# Stepwise mutation of a nanobody against the ribonuclease VapC

Target, ribonuclease VapC from Halorubraceae (possibly a single domain): MKVLDATFLIDYGNEVDAAAKYLLDHSDEQFCIPAPVYTEYLLGTVHSNASTDIDAARAELSWADVIETDESTAVRAAELGDEIGPEGPELTAIDGLVAAVADELNATLVSRDNDLTHAAAREVLAVDDYRA

Starting nanobody (VHH): QVQLVESGGGLVQPGGSLRLSCAASGFTFKDYILYWVRQAPGKGPEWLSHMISSGVPGKYTDSVKGRFTISRDNAKNTLYLQMNSLKPDDTAVYYCVARRIGKKGLNYWGQGTQVTVSS

Here is the predicted structure of the unmutated complex.
């Protein structure tokens, strides 16, 4: 099971070969998108056009499952930030929620983000840098 | 060429069951995600669930969750939709859809099969 972050979806949307290759190489696995990441993707398509077909934008990601976030996800995000420690990266709210979803699902986080791929974060989380 | 042929539609009473089949050909099955999509009269398409190459279904849309089951038979290159506890609101054309993994905007659609749930 793989959890995708915003950096992955940006590269997918821009048809970057590394993102497409990662999906093909793991075509037997479930892909999950945390709801905040899904929100960023949809808002990105809205900002590109004066009139947006939201149903078409949702269909573009129909190969993945959207994972809801709640109070327990938020608490887990803070706990993961604490476990990374003061010498590690300071996660944004969105990066924290992505990490928490991956942790709760026992999934590998798929990202090229410098904070999520940082060595201190990798001691706490399973992370694949799909460009490395 | 990708080809998708749906079958198993028909007229059924409320509370009944129906099994749809989609015979798939012309592609490497692991390179594609398969879907069931339905379109009711005057409504947009509703993506019910998807199926990955390992045989694990995606999340079902709330309107069918617990009543419908997507499955596949790799030996037959066939996708199934088991529909139980059918309601009049399930009346629609049901399509089998294939999307190539990692490609945007490339969806192959079958011709559809009509399901009518009526007394």
């Amino acid at each position: 099971m793989k959890v995708l972050d915003a950096t992955f979806l940006i590269d997918y949307g821009n048809e970057v070969d590394a993102a497409a290759k990662y999906l093909l190489d793991h075509s037997d696995e479930q892909f999950c998108i945390p709801a905040p990441v899904y929100t960023e993707y949809l808002l990105g398509t809205v900002h590109s056009n004066a009139s947006t077909d939201i149903d078409a934008a949702r269909a573009e990601l129909s190969w993945a499952d959207v994972i809801e976030t709640d109070e327990s996800t938020a608490v887990r995000a803070a706990e993961l930030g604490d476990e990374i420690g003061p010498e590690g990266p300071e996660l944004t709210a969105i990066d924290g929620l992505v990490a928490a979803v991956a942790d709760e699902l026992n999934a590998t986080l798929v990202s090229r983000d410098n904070d999520l791929t940082h060595a201190a974060a990798r001691e706490v989380l399973a992370v694949d840098d799909y460009r490395a | 060429q990708v080809q998708l042929v749906e079958s198993g539609g028909g007229l059924v009473q409320p509370g009944g069951s129906l099994r749809l089949s989609c015979a798939a050909s012309g592609f490497t099955f692991k390179d594609y995600i398969l879907y069931w999509v339905r379109q009711a009269p005057g409504k947009g398409p509703e993506w019910l669930s998807h199926m990955i190459s390992s045989g694990v279904p995606g999340k079902y849309t709330d309107s069918v969750k617990g009543r419908f089951t997507i499955s596949r038979d790799n030996a037959k290159n066939t996708l199934y939709l088991q529909m139980n506890s059918l309601k009049p609101d399930d009346t629609a054309v049901y399509y089998c859809v294939a999307r190539r993994i990692g490609k945007k905007g490339l969806n192959y659609w079958g011709q559809g099969t009509q399901v009518t749930v009526s007394s």

In the starting complex, the nanobody covered two neighbouring parts of the target. CDR3 lay against helical residues Y12, G13, L23, L24 and E60, while CDR1, CDR2 and framework residue W47 met mainly the loops at target S27–Q30 and S62–A64. Residues are numbered sequentially along each chain, not by an antibody scheme.

All structures and binding changes described here were computed, not measured. Each step was built on, and compared with, the best design up to that point, termed the current lead.

## Step 1: R100H and K104A

The R100H and K104A mutations in CDR3 severely compromised predicted affinity. Binder R100 had made no stable contact, whereas K104 had rested against target Y12, G13, E15 and E60 and hydrogen-bonded to the G13 backbone. The variant could not be placed reliably on the target. Removing a long, positive side chain from between two glutamates was a plausible cause, although the two mutations were not separated.

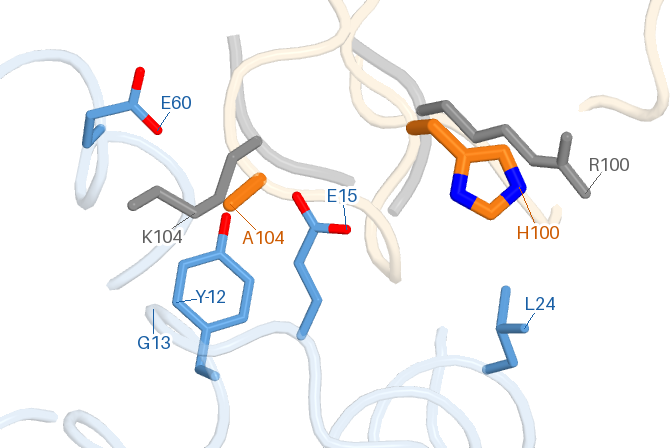
K104A and R100H near target Y12, G13, E15, L24 and E60, with old side chains in gray, new ones in orange and target residues in blue. Each close-up shows one of several predicted models, with close polar atoms joined by dashes; only those that persist from model to model count as bonds in the text.

## Step 2: S54E and K104A

After S54E and K104A, the computed affinity was much lower, and the binding mode was uncertain. Binder S54 in CDR2 had touched target D28 and hydrogen-bonded to its backbone. A glutamate there may have been repelled by the aspartate, but the shortening of K104, shared with step 1, could also have accounted for the loss.

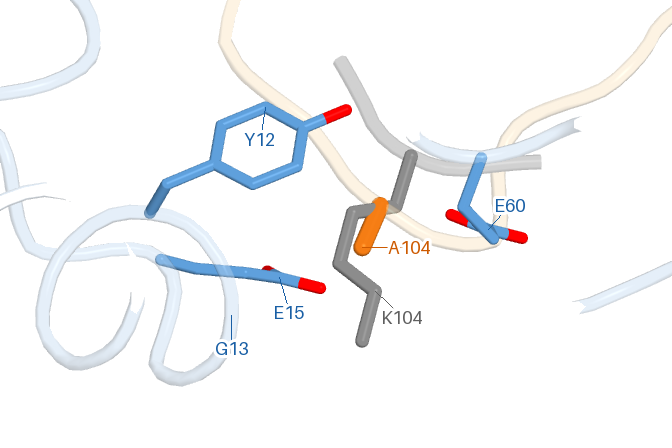
K104A beside target Y12, G13, E15 and E60.

## Step 3: Y35H and I101A

In simulations, the Y35H/I101A variant bound far less favorably than the current lead and had no well-defined position. Binder Y35 in CDR1 had hydrogen-bonded to target S62 and the W63 backbone, and I101 in CDR3 had leaned on L23, L24 and S27. Alanine would cover little of that leucine pair, and histidine has less reach than tyrosine, so either mutation might have contributed.

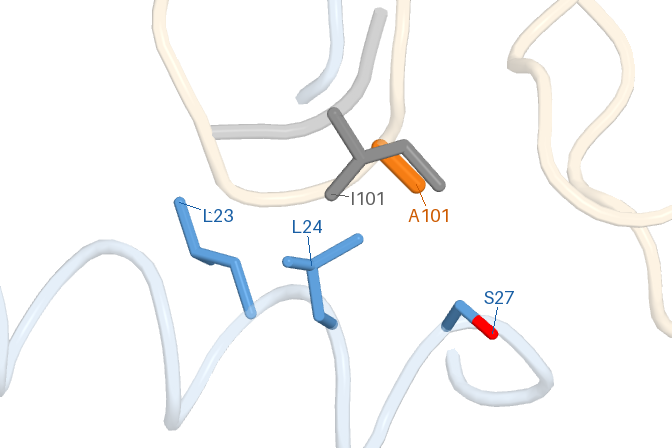
I101A, overlaid on the lead's pose, with target L23, L24 and S27.

## Step 4: I33L, H50I and S54N

Introducing I33L, H50I and S54N gave much looser predicted binding, with no dependable model of the complex. Binder I33 and H50 had both contacted target W63, and H50 had also touched A64 and hydrogen-bonded to the S62 backbone. An isoleucine side chain cannot form that bond. Since S54, the partner of target D28, changed too, the cause remained open.

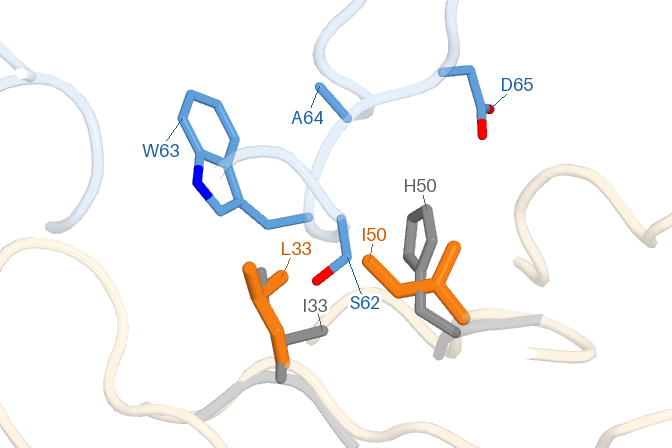
H50I and I33L, overlaid on the lead's pose, with target S62, W63, A64 and D65.

## Step 5: I52P, S53H and K59N

In this binder, I52P, S53H and K59N sharply reduced modelled binding and left the pose unresolved. These CDR2 residues had engaged target E29 and Q30 (I52), the S27 backbone (S53), and D65 and V66 (K59). Proline may have distorted the loop, histidine may have crowded S27, and asparagine removed a positive charge next to D65.

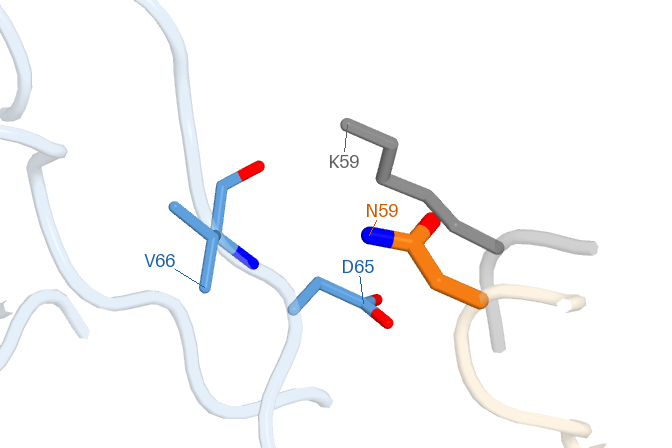
K59N beside target D65 and V66.

## Step 6: G55E, K103F and G105S

The G55E, K103F and G105S mutations boosted predicted affinity. Binder K103 had only grazed target Y12 and E60, whereas F103 settled against E15 and A20, a suitable surface for a ring if it used the nonpolar stem of the glutamate. G105 had hydrogen-bonded to target E60 through its backbone, while S105 bonded to E15 through both backbone and hydroxyl.

In CDR2, E55 touched target D28, which G55 had not, although the like charges made any benefit uncertain. Binder D31 and I52 gained contacts with target L24 and F31, respectively, and S54 lost its bond to D28. No single mutation could be credited, and all three entered the current lead.

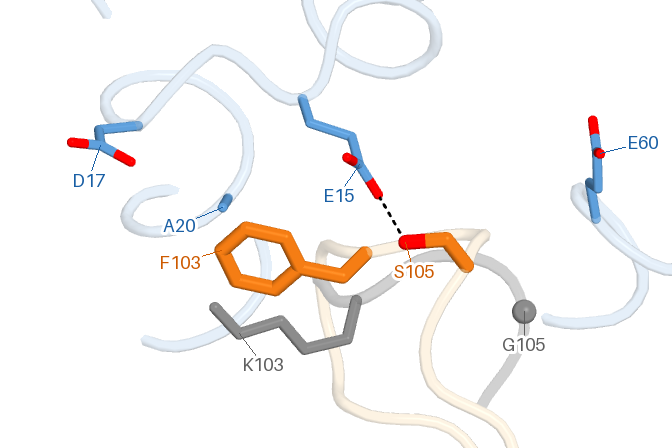
K103F and G105S with target E15, D17, A20 and E60.

## Step 7: S105V

After S105V, the computed affinity was about the same. Valine lacks a hydroxyl and only brushed target E15, where serine had formed two hydrogen bonds. Binder F103 also lost contact with E15, while I101 picked up target S27. The serine's bonds therefore appeared dispensable, or their loss was offset. The current lead kept S105.

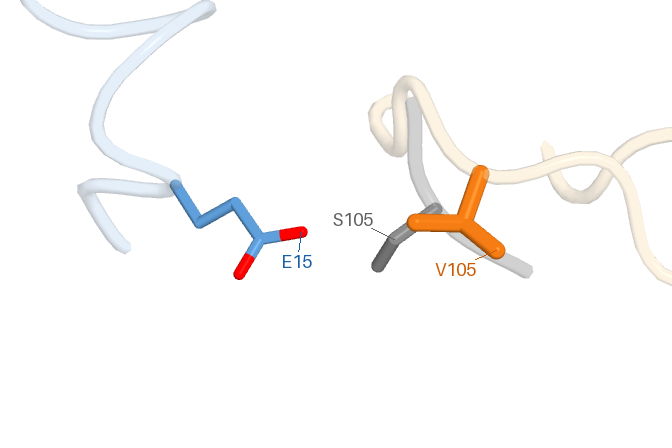
S105V beside target E15.

## Step 8: D31E, I101S and G102D

In simulations, the D31E/I101S/G102D variant bound far less favorably than the current lead and could not be positioned with confidence. Binder D31 had touched target L24, I101 had covered L23 and L24, and G102 had lain just within reach of Y12, A20 and L23. Placing a serine and an aspartate against this largely nonpolar patch was probably costly.

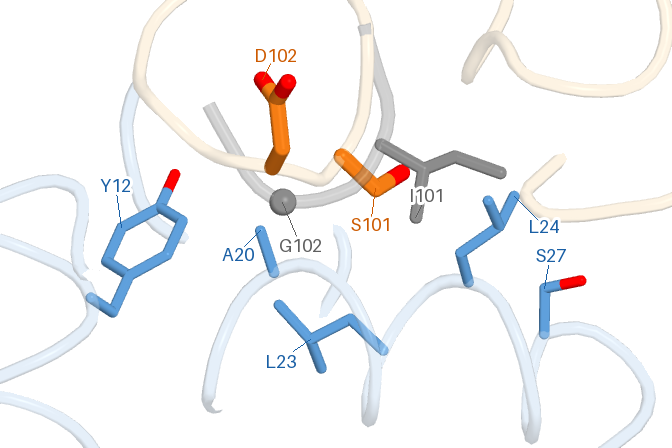
I101S and G102D, overlaid on the lead's pose, with target Y12, A20, L23, L24 and S27.

## Step 9: G102I and F103Y

Introducing G102I and F103Y gave much looser predicted binding and no reliable pose. Isoleucine matched the nonpolar character of target A20 and L23, but its branched side chain may not have fitted where binder G102 had been. Tyrosine also added a hydroxyl to the ring that had rested on target E15 and A20.

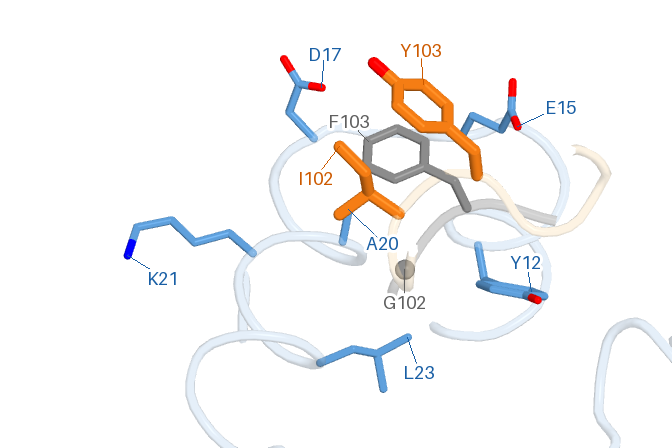
G102I and F103Y, overlaid on the lead's pose, with target Y12, E15, D17, A20 and L23.

## Step 10: G102L, F103Y and S105D

In this binder, G102L, F103Y and S105D greatly reduced modelled binding, and the complex was poorly defined. As in step 9, binder positions 102 and 103 both grew beside target A20. In addition, aspartate replaced the serine that had bonded to target E15, potentially bringing two negative charges together.

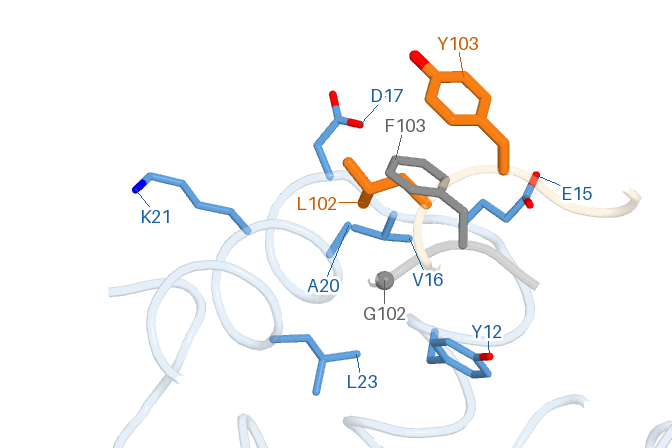
G102L and F103Y, overlaid on the lead's pose, with target Y12, E15, D17, A20 and L23.

## Step 11: G102L and K104A

The G102L and K104A mutations heavily compromised predicted affinity, leaving no trustworthy pose. Leucine added bulk near target A20 and L23, while alanine removed the side chain that had spanned target Y12, G13 and E60. Both mutations had appeared in earlier losses, so their contributions could not be distinguished.

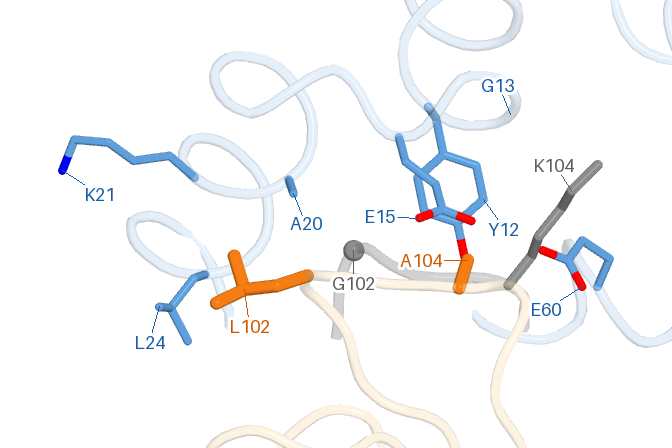
K104A and G102L with target Y12, G13, E15, A20 and E60.

## Step 12: R99K and G102D

After R99K and G102D, the computed affinity was much lower and the binder's placement was uncertain. In the current lead, binder R99 in CDR3 had hydrogen-bonded to the backbone of target A59. Lysine preserved the charge but not the reach or bonding geometry of arginine. The aspartate at 102, aimed at a mostly nonpolar surface, was another possible cause.

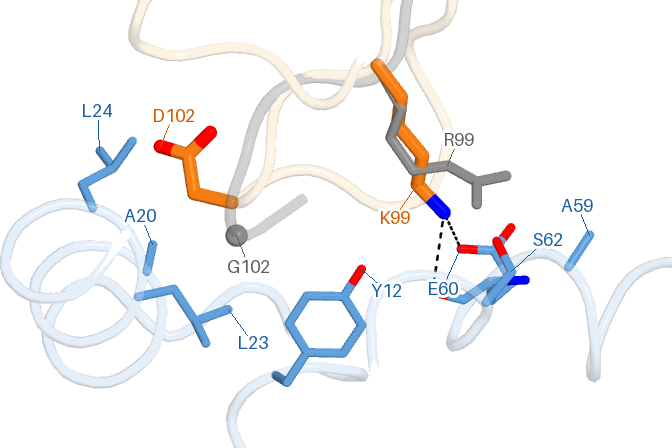
R99K and G102D with target Y12, A20, L23, A59 and E60.

## Step 13: R99S, G102Y and S105Y

In simulations, the R99S/G102Y/S105Y variant bound far less favorably than the current lead, with no clear binding mode. Serine was probably too short to replace the bond from binder R99 to target A59. Two large rings also replaced small residues near target A20 and E15, which may have forced CDR3 out of shape.

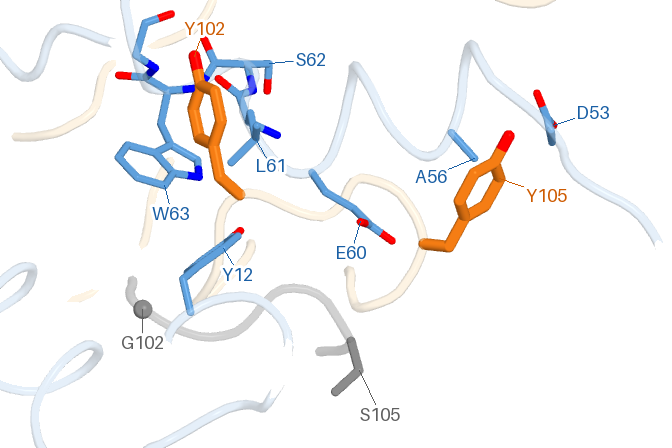
G102Y and S105Y, overlaid on the lead's pose, with target Y12, E60, S62 and W63.

## Step 14: L34M and R100H

Introducing L34M and R100H gave tighter predicted binding, and both were carried into the current lead. Binder H100 lay against target L24, whereas R100 had lacked a stable partner, and a compact, mostly neutral ring plausibly suited the leucine better. Neither leucine nor methionine at CDR1 position 34 had a lasting target contact, so any effect there was presumably indirect.

Binder I52 gained contact with target W63, and K104 exchanged its bond to G13 for a salt bridge with E60. Because R100H was tolerated here, K104A became the likelier source of the loss in step 1, although the backgrounds differed.

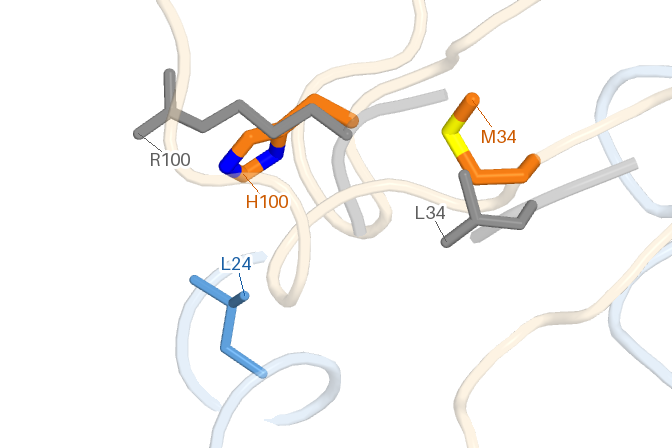
R100H and L34M, shown with target L24.

## Step 15: Y35L and G102T

In this binder, Y35L and G102T strongly reduced modelled binding and yielded no credible pose. Leucine could not reproduce the hydrogen bonds from binder Y35 to target S62 and the A59 backbone. Threonine put yet another side chain at 102, close to target Y12, A20 and L23, so the loss could not be assigned to position 35.

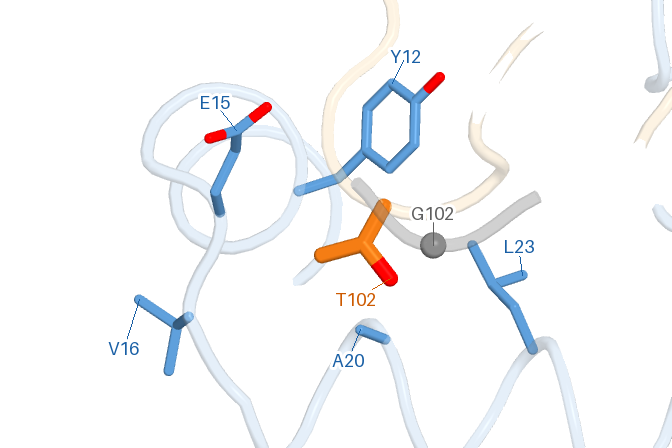
G102T, overlaid on the lead's pose, with target Y12, E15, A20 and L23.

## Step 16: G102L

The G102L mutation alone severely compromised predicted affinity. Leucine did reach the target, contacting E15, D17 and A20, but binder D31 and H100 lost target L24, and F103 lost E15. New hydrogen bonds from binder H50 and K104 to the backbones of target W63 and G13 did not compensate.

Aspartate, isoleucine, leucine, tyrosine and threonine at 102 had all accompanied large losses, although only leucine was tested alone. This suggested that CDR3 needed the small size or backbone flexibility of glycine to seat its neighbours.

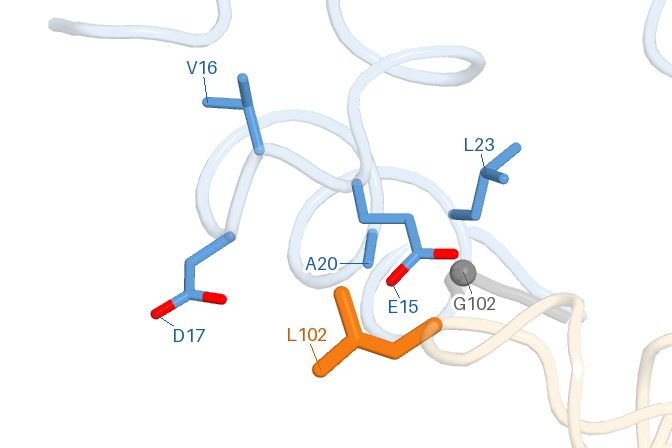
G102L with target E15, V16, D17, A20 and L23.

## Step 17: Y35T

After Y35T, the computed affinity was higher, and the variant became the current lead. Threonine made no stable target contact, giving up the tyrosine's hydrogen bonds to target A59 and S62. However, binder H50 switched its bond from the backbone of target S62 to the side chain, and K59 gained contacts with W63 and A64.

The smaller residue may have let CDR2 settle better against this loop. The tyrosine's bonds were evidently not essential, and the losses with histidine and leucine at 35 may have come from their greater bulk or from the accompanying mutations.

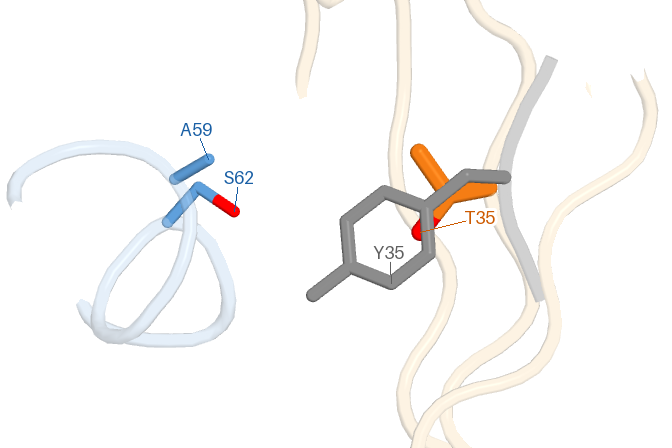
Y35T beside target A59 and S62.

## Final design

The best design overall came from step 17 and carried L34M, Y35T, G55E, R100H, K103F and G105S. It was predicted to bind far better than the starting nanobody, with a confidently modelled interface.

Final sequence: QVQLVESGGGLVQPGGSLRLSCAASGFTFKDYIMTWVRQAPGKGPEWLSHMISSEVPGKYTDSVKGRFTISRDNAKNTLYLQMNSLKPDDTAVYYCVARHIGFKSLNYWGQGTQVTVSS

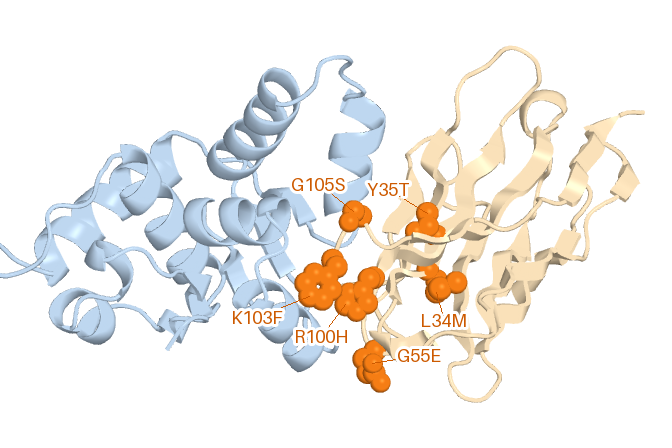
The final complex, with the target in pale blue, the binder in pale orange and the side chains that differ from the start as orange spheres.

## What the target asks of a binder

The predictions favored mostly nonpolar cover for the helical face of the target, with binder H100 on L24, I101 on L23 and L24, and F103 on E15 and A20. They also favored positive side chains at its acidic residues, with binder K104 paired with target E60 and K59 with D65. At binder position 105, serine hydrogen-bonded to target E15, but valine did about as well.

On the loop side, the preferred design set binder I33 and I52 against target W63, and W47 against A59. Binder H50 and S53 supplied hydrogen bonds to target S62 and S27, and a small threonine was favored over tyrosine at 35.

The clearest thing to avoid was replacing binder G102, where even added contacts came with much weaker predicted binding. Shortening I101 or K104, replacing R99, and changing several CDR2 contacts at once were also disfavored, although these were tested only in combination with other mutations.